User: The target is a BlaI/MecI/CopY family transcriptional regulator from Oscillospiraceae: MAAEIKRLGDAELEIMQAVWGAGEAVNSAYIQAALAGKRNWSSGALGTALNRLCEKGFLACEKRGWNNFYTPLVRQSDYRQREGRTLLEKLYGNSVTGLVASLVEGQAVSEQDLRELREMLEHWGGTP

The starting binder is a nanobody, numbered sequentially along its chain: EVQLVESGGGLVQAGGSLRLSCVASGIIVSKRLIAWYRQPPGNERDWVATILKSNIAYADSVKGRFTVSRDNAKNTLYLQMNSLEPEDTATYYCWDGNNDIWGQGTLVTVSS

Where do they meet?

Model: The site covers the target's helical residues Gly21, Ala29, Tyr30, Ala33 and Ala34, strand residue Asn67, and loop residues Glu24, Asn27 and Ala36 to Lys38. All structures and binding changes here are computed, and none is confirmed by measurement.

User: Suppose Lys53Arg were introduced into the binder. What would happen to its binding?

Model: It would probably weaken. Lys53, in CDR2, only grazes target Gly21, and with arginine the complex cannot be placed reliably. So faint a contact does not explain the loss.

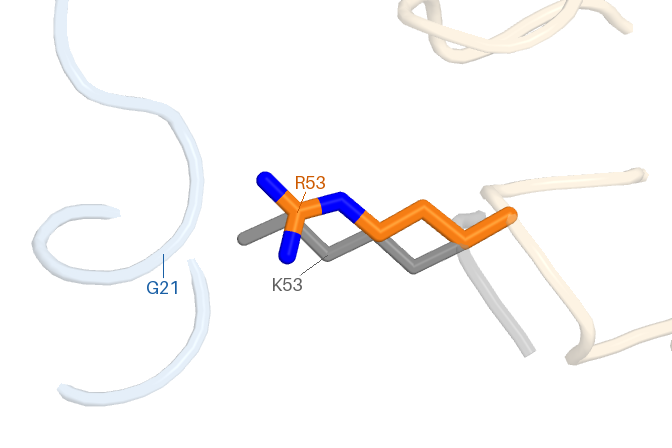
Lys53Arg near target Gly21, with the old side chain gray, the new one orange and target residues blue. Throughout, dashed lines are the polar contacts of just the one model drawn; a bond that most other predictions lack is treated as absent in the text.

User: Does Arg32Gly/Leu52Val strengthen or weaken the complex?

Model: It is predicted to weaken it greatly. In the parent sequence, Arg32 of CDR1 forms a salt bridge with target Glu24, and Leu52 of CDR2 brushes target Tyr30. Both side chains shrink and no dependable pose emerges, but neither mutation can be blamed alone.

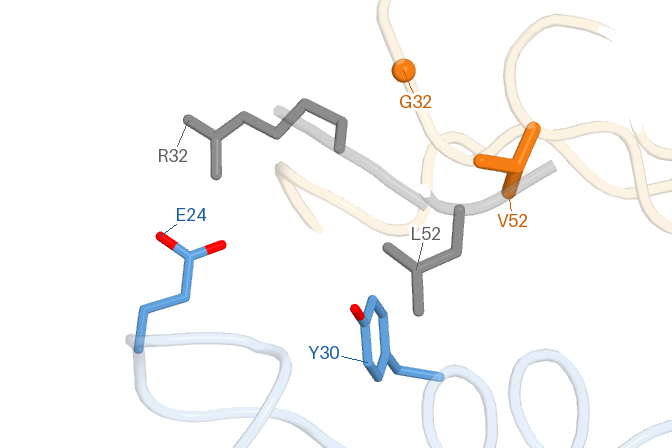
Arg32Gly/Leu52Val beside target Glu24 and Tyr30.

User: Does Leu52Gln tend to improve or spoil binding?

Model: It tends to improve it in the predictions. Leucine hardly reaches target Tyr30, whereas glutamine hydrogen-bonds to it. A polar amide seems a better partner for this tyrosine, and Gln52 joins the parent sequence.

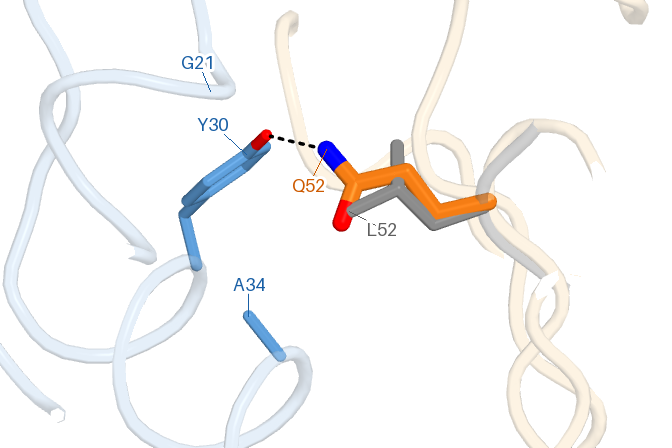
Leu52Gln with target Gly21, Tyr30 and Ala34.

User: Rate Gly97Phe as positive, negative or null for affinity.

Model: Strongly negative, by prediction. Gly97, in CDR3, lies just against target Tyr30, and phenylalanine leaves the binding arrangement uncertain. There may be no room for a ring.

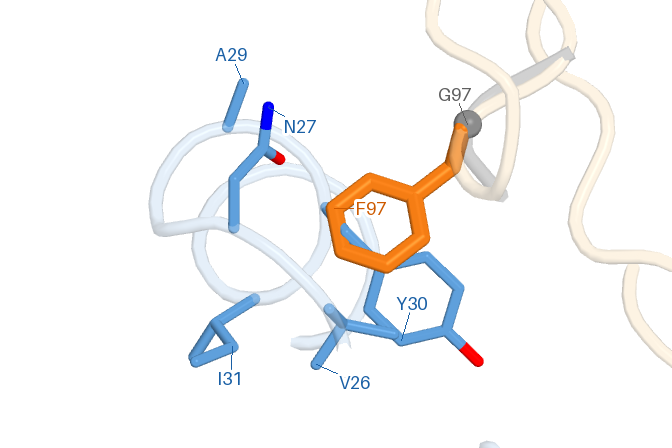
Gly97Phe overlaid on the parent pose, near target Ala29, Tyr30 and Ile31.

User: Weaker or stronger: the binder with Gly97Asp?

Model: Much weaker, as modelled. Aspartate is far smaller than phenylalanine, yet it too yields no trustworthy complex. Perhaps even a short side chain crowds target Tyr30, or the binder needs glycine's backbone freedom.

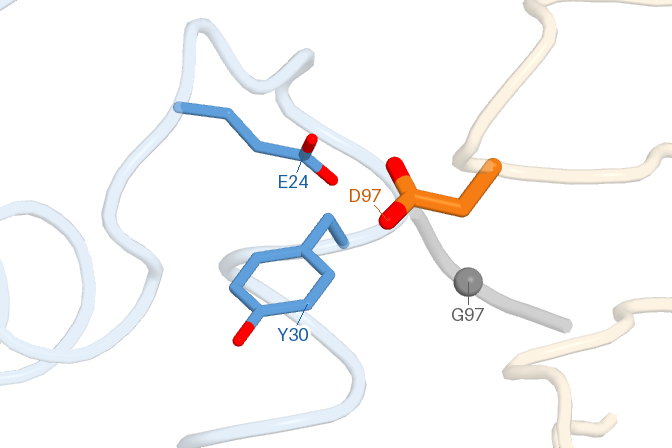
Gly97Asp near target Glu24 and Tyr30.

User: Predict the consequence of Thr50Val for target engagement.

Model: Probably far weaker engagement. Thr50, in CDR2, hydrogen-bonds to the backbone of target Ala33, while the valine variant has no well-defined pose. Valine has nearly the same shape but lacks the hydroxyl, which suggests that this bond matters.

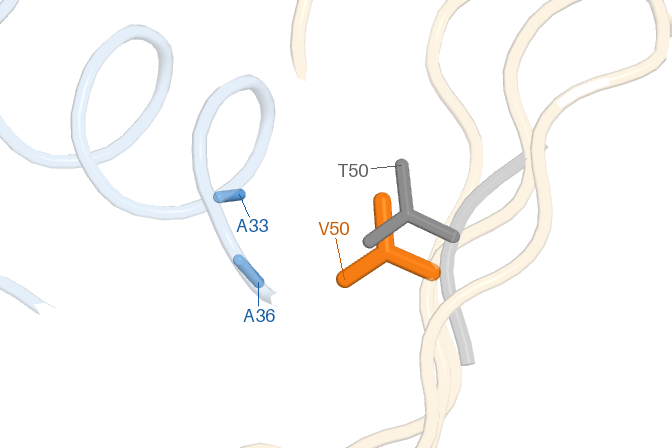
Thr50Val beside target Ala33 and Ala36.

User: What would happen to binding with Gly97Leu?

Model: It is expected to fall sharply. Replacing the glycine beside target Tyr30 again prevents a reliable placement. Leucine is neither aromatic nor charged, so the trouble seems to be having a side chain at all.

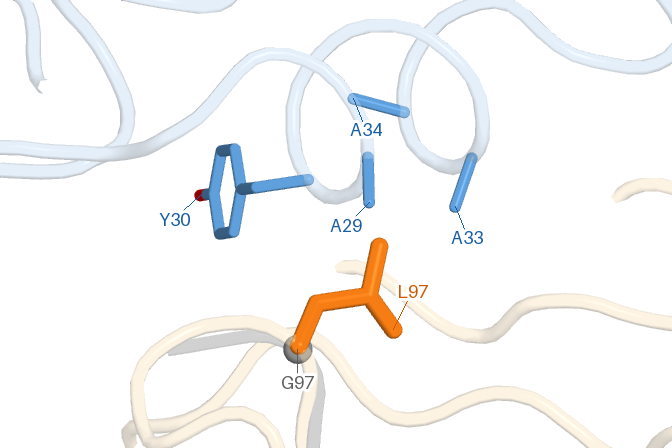
Gly97Leu overlaid on the parent pose, near target Ala29, Tyr30, Ala33 and Ala34.

User: Does Leu33Thr strengthen or weaken the complex?

Model: It weakens it greatly in the model. The binder's Leu33, in CDR1, rests against target Tyr30, Ala33 and Ala34. Threonine gives no convincing pose, probably because it is too short and polar to cover that hydrophobic patch.

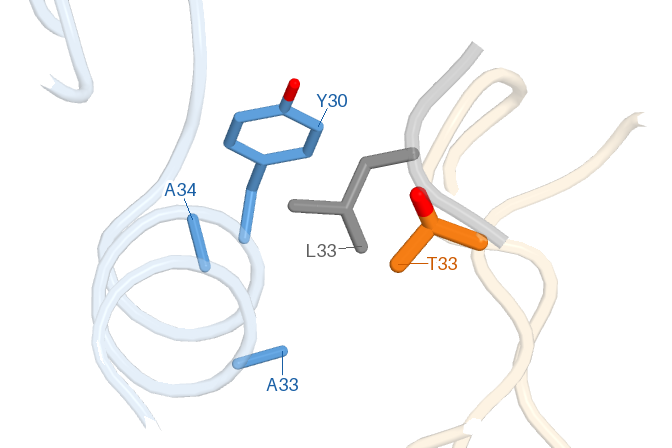
Leu33Thr facing target Tyr30, Ala33 and Ala34.

User: Is Ala57Arg likely to improve or spoil binding?

Model: It is predicted to improve it. Ala57, in CDR2, scarcely meets target Ala36. Arginine hydrogen-bonds to the backbone of target Ala34 and Ala36 and lies along Gly37 and Lys38. Its length and hydrogen-bond donors appear to suit the carbonyls where this helix ends. Arg57 is carried forward.

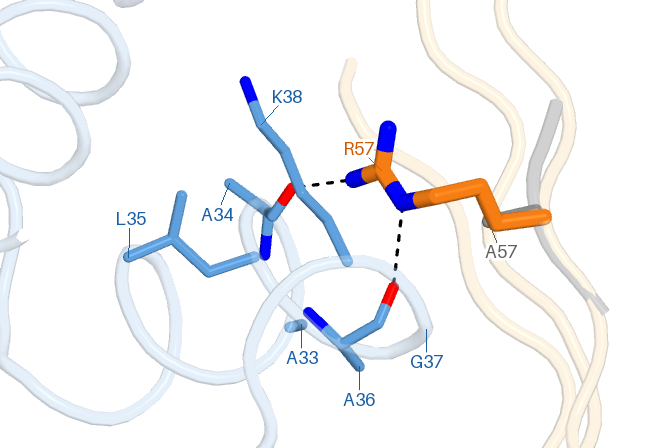
Ala57Arg along target residues Ala33 to Lys38.

User: Positive, negative or null for affinity: Asn98Lys?

Model: Most likely very negative, according to the prediction. Asn98, in CDR3, hydrogen-bonds to target Glu24 and leans on Tyr30. Lysine gains a salt bridge with Glu24 but gives up the tyrosine. The binder also loses Arg32's salt bridge to Glu24 and a hydrogen bond from its Asp100 to target Asn27. The new charge pair apparently costs more than it brings.

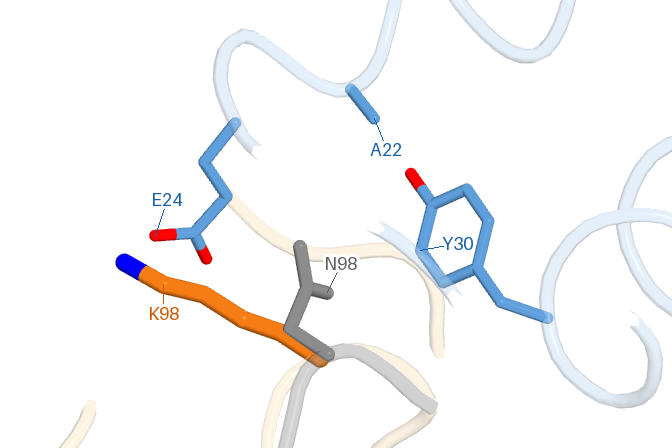
Asn98Lys with target Ala22, Glu24 and Tyr30.

User: Weaker or stronger with Arg32Ala?

Model: Weaker, as computed. The salt bridge to target Glu24 disappears, and alanine makes no lasting contact with the target. The loss could reflect that bridge or simply the missing bulk in CDR1.

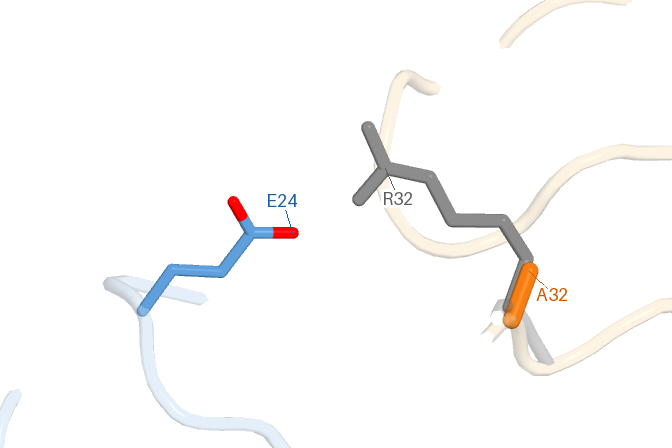
Arg32Ala opposite target Glu24.

User: Predict the consequence of Val29Ile for engagement.

Model: Probably no real change. Neither valine nor isoleucine at this CDR1 position keeps contact with the target, so the extra carbon has little to offer. The parent sequence retains Val29.

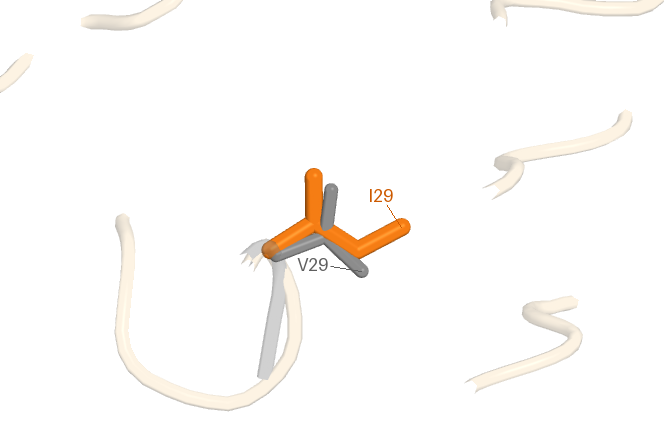
Val29Ile, with no target residue close enough to be drawn.

User: Suppose Gly97Arg were introduced. What would binding do?

Model: It would probably weaken a great deal. Glycine's light touch on target Tyr30 gives way to an unresolved pose. A flexible, positive side chain seems no easier to accommodate than the others.

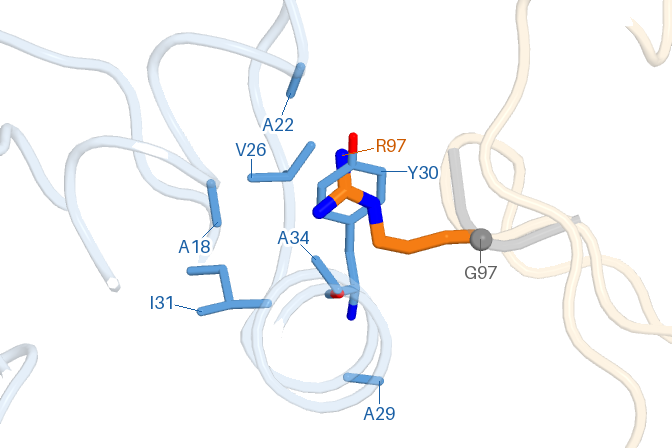
Gly97Arg overlaid on the parent pose, near target Val26, Ala29, Tyr30 and Ile31.

User: Does Trp95Phe/Asp100Tyr strengthen or weaken the complex?

Model: It is predicted to weaken it severely. In CDR3, Trp95 covers target Ala29 and Ala33, and Asp100 hydrogen-bonds to target Asn27. The double mutant cannot be positioned with confidence. The smaller ring, the lost carboxylate or both could be responsible.

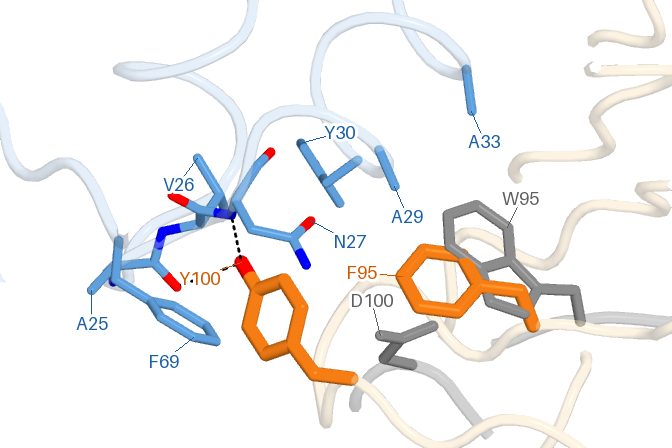
Trp95Phe/Asp100Tyr near target Asn27, Ala29, Tyr30 and Ala33.

User: Does Leu33Asn tend to improve or spoil binding?

Model: It tends to spoil it badly in the predictions. Leucine's fit against target Tyr30, Ala33 and Ala34 gives way to no credible pose. Asparagine is close to leucine in size, so together with threonine it points to a need for hydrophobic character.

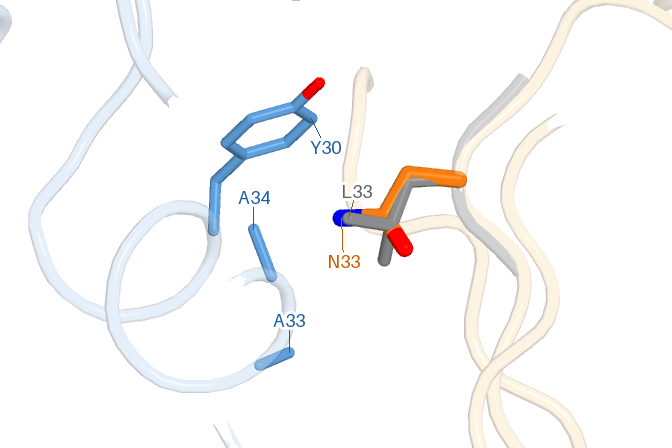
Leu33Asn overlaid on the parent pose, facing target Tyr30, Ala33 and Ala34.

User: How would you rate Arg32Lys/Asn98Tyr for affinity?

Model: Strongly negative, as modelled. Both residues engage target Glu24 in the parent sequence, with Asn98 also meeting Tyr30, and the variant finds no reliable arrangement. Lysine keeps the charge with less reach, and tyrosine adds bulk, but their effects cannot be separated.

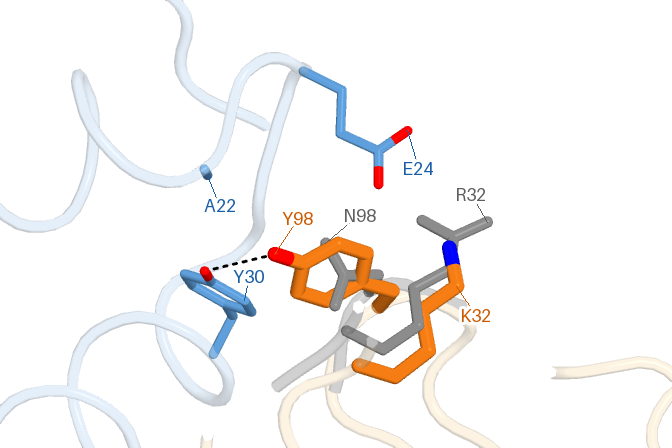
Arg32Lys/Asn98Tyr with target Ala22, Glu24 and Tyr30.

User: Weaker or stronger: the binder with Arg32His/Asn55Thr?

Model: Stronger, by prediction. His32 gives up the salt bridge to target Glu24 and makes no persistent target contact, and position 55 in CDR2 makes none before or after. The contacts do not explain the gain, and neither mutation can take sole credit. The bridge is evidently dispensable in this combination, and both mutations enter the parent sequence.

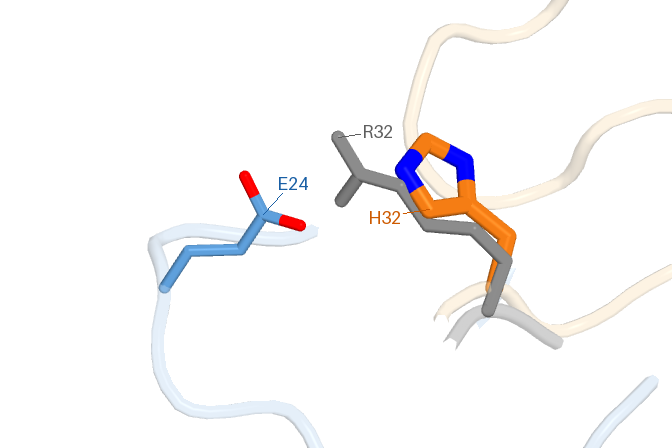
Arg32His, from the pair Arg32His/Asn55Thr, opposite target Glu24.

User: Predict the consequence of Arg57Asp for engagement.

Model: Probably much weaker engagement. In this parent sequence, Arg57 hydrogen-bonds to the backbone of target Ala34 and lies along Gly37 and Lys38, despite sharing the lysine's charge. Aspartate keeps only the Gly37 contact. Reach and hydrogen-bond donation seem to count for more than complementing Lys38.

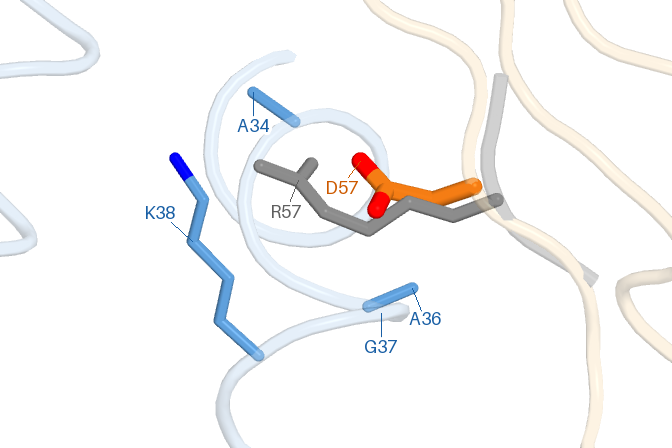
Arg57Asp with target Ala34, Ala36, Gly37 and Lys38.

User: What would happen if Gly97Asp were introduced into the current parent sequence?

Model: Predicted binding would again drop steeply. Glycine still skims target Tyr30, and aspartate still leaves the pose undetermined. The mutations adopted elsewhere do not appear to relax this position.

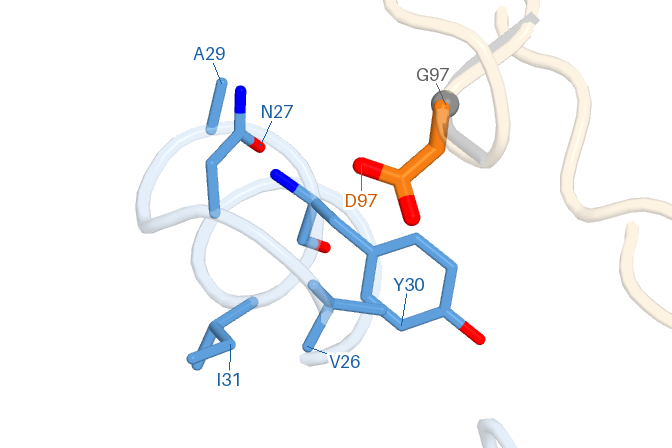
Gly97Asp overlaid on the parent pose, near target Asn27, Ala29, Tyr30 and Ile31.

User: Which candidate is best overall?

Model: The one carrying Arg32His/Leu52Gln/Asn55Thr/Ala57Arg: EVQLVESGGGLVQAGGSLRLSCVASGIIVSKHLIAWYRQPPGNERDWVATIQKSTIRYADSVKGRFTVSRDNAKNTLYLQMNSLEPEDTATYYCWDGNNDIWGQGTLVTVSS

It is predicted to bind far better than the starting nanobody, though its modelled interface is only moderately certain.

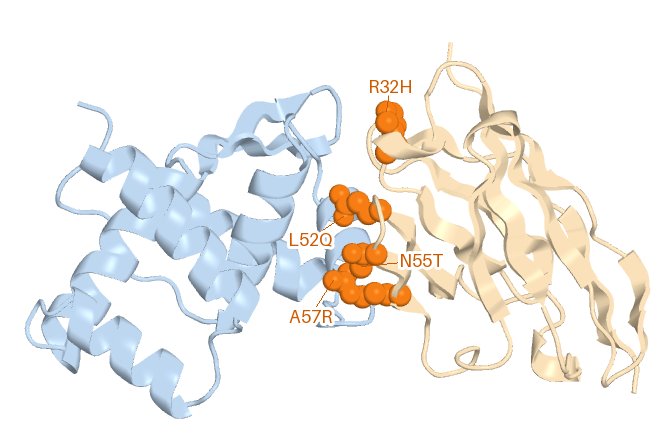
The final complex, with the target pale blue, the binder pale orange and the side chains that differ from the start as orange spheres.

User: What does this target want from a binder?

Model: The predictions favor hydrophobic cover for the target helix around Tyr30 and Ala33, with polar contacts around it. On the binder, Leu33 and Trp95 supply the cover, and framework Trp47 rests on target Ala36 and Gly37, although Trp95 is never varied alone and Trp47 not at all.

They favor a hydroxyl at binder position 50 for the backbone of target Ala33, glutamine at 52 for Tyr30, and a long donor such as arginine at 57 for the backbone of Ala34. The binder's Asn98 and Asp100 add hydrogen bonds to target Glu24 and Asn27. His32 with Thr55 is preferred, for reasons the contacts leave open.

They argue against replacing the binder's Gly97, putting a polar residue at 33, removing the hydroxyl at 50, or using arginine at 53 or alanine at 32. They also warn against choosing by charge alone: Lys98 for target Glu24 and Asp57 near target Lys38 both look complementary, yet each is predicted to bind far worse.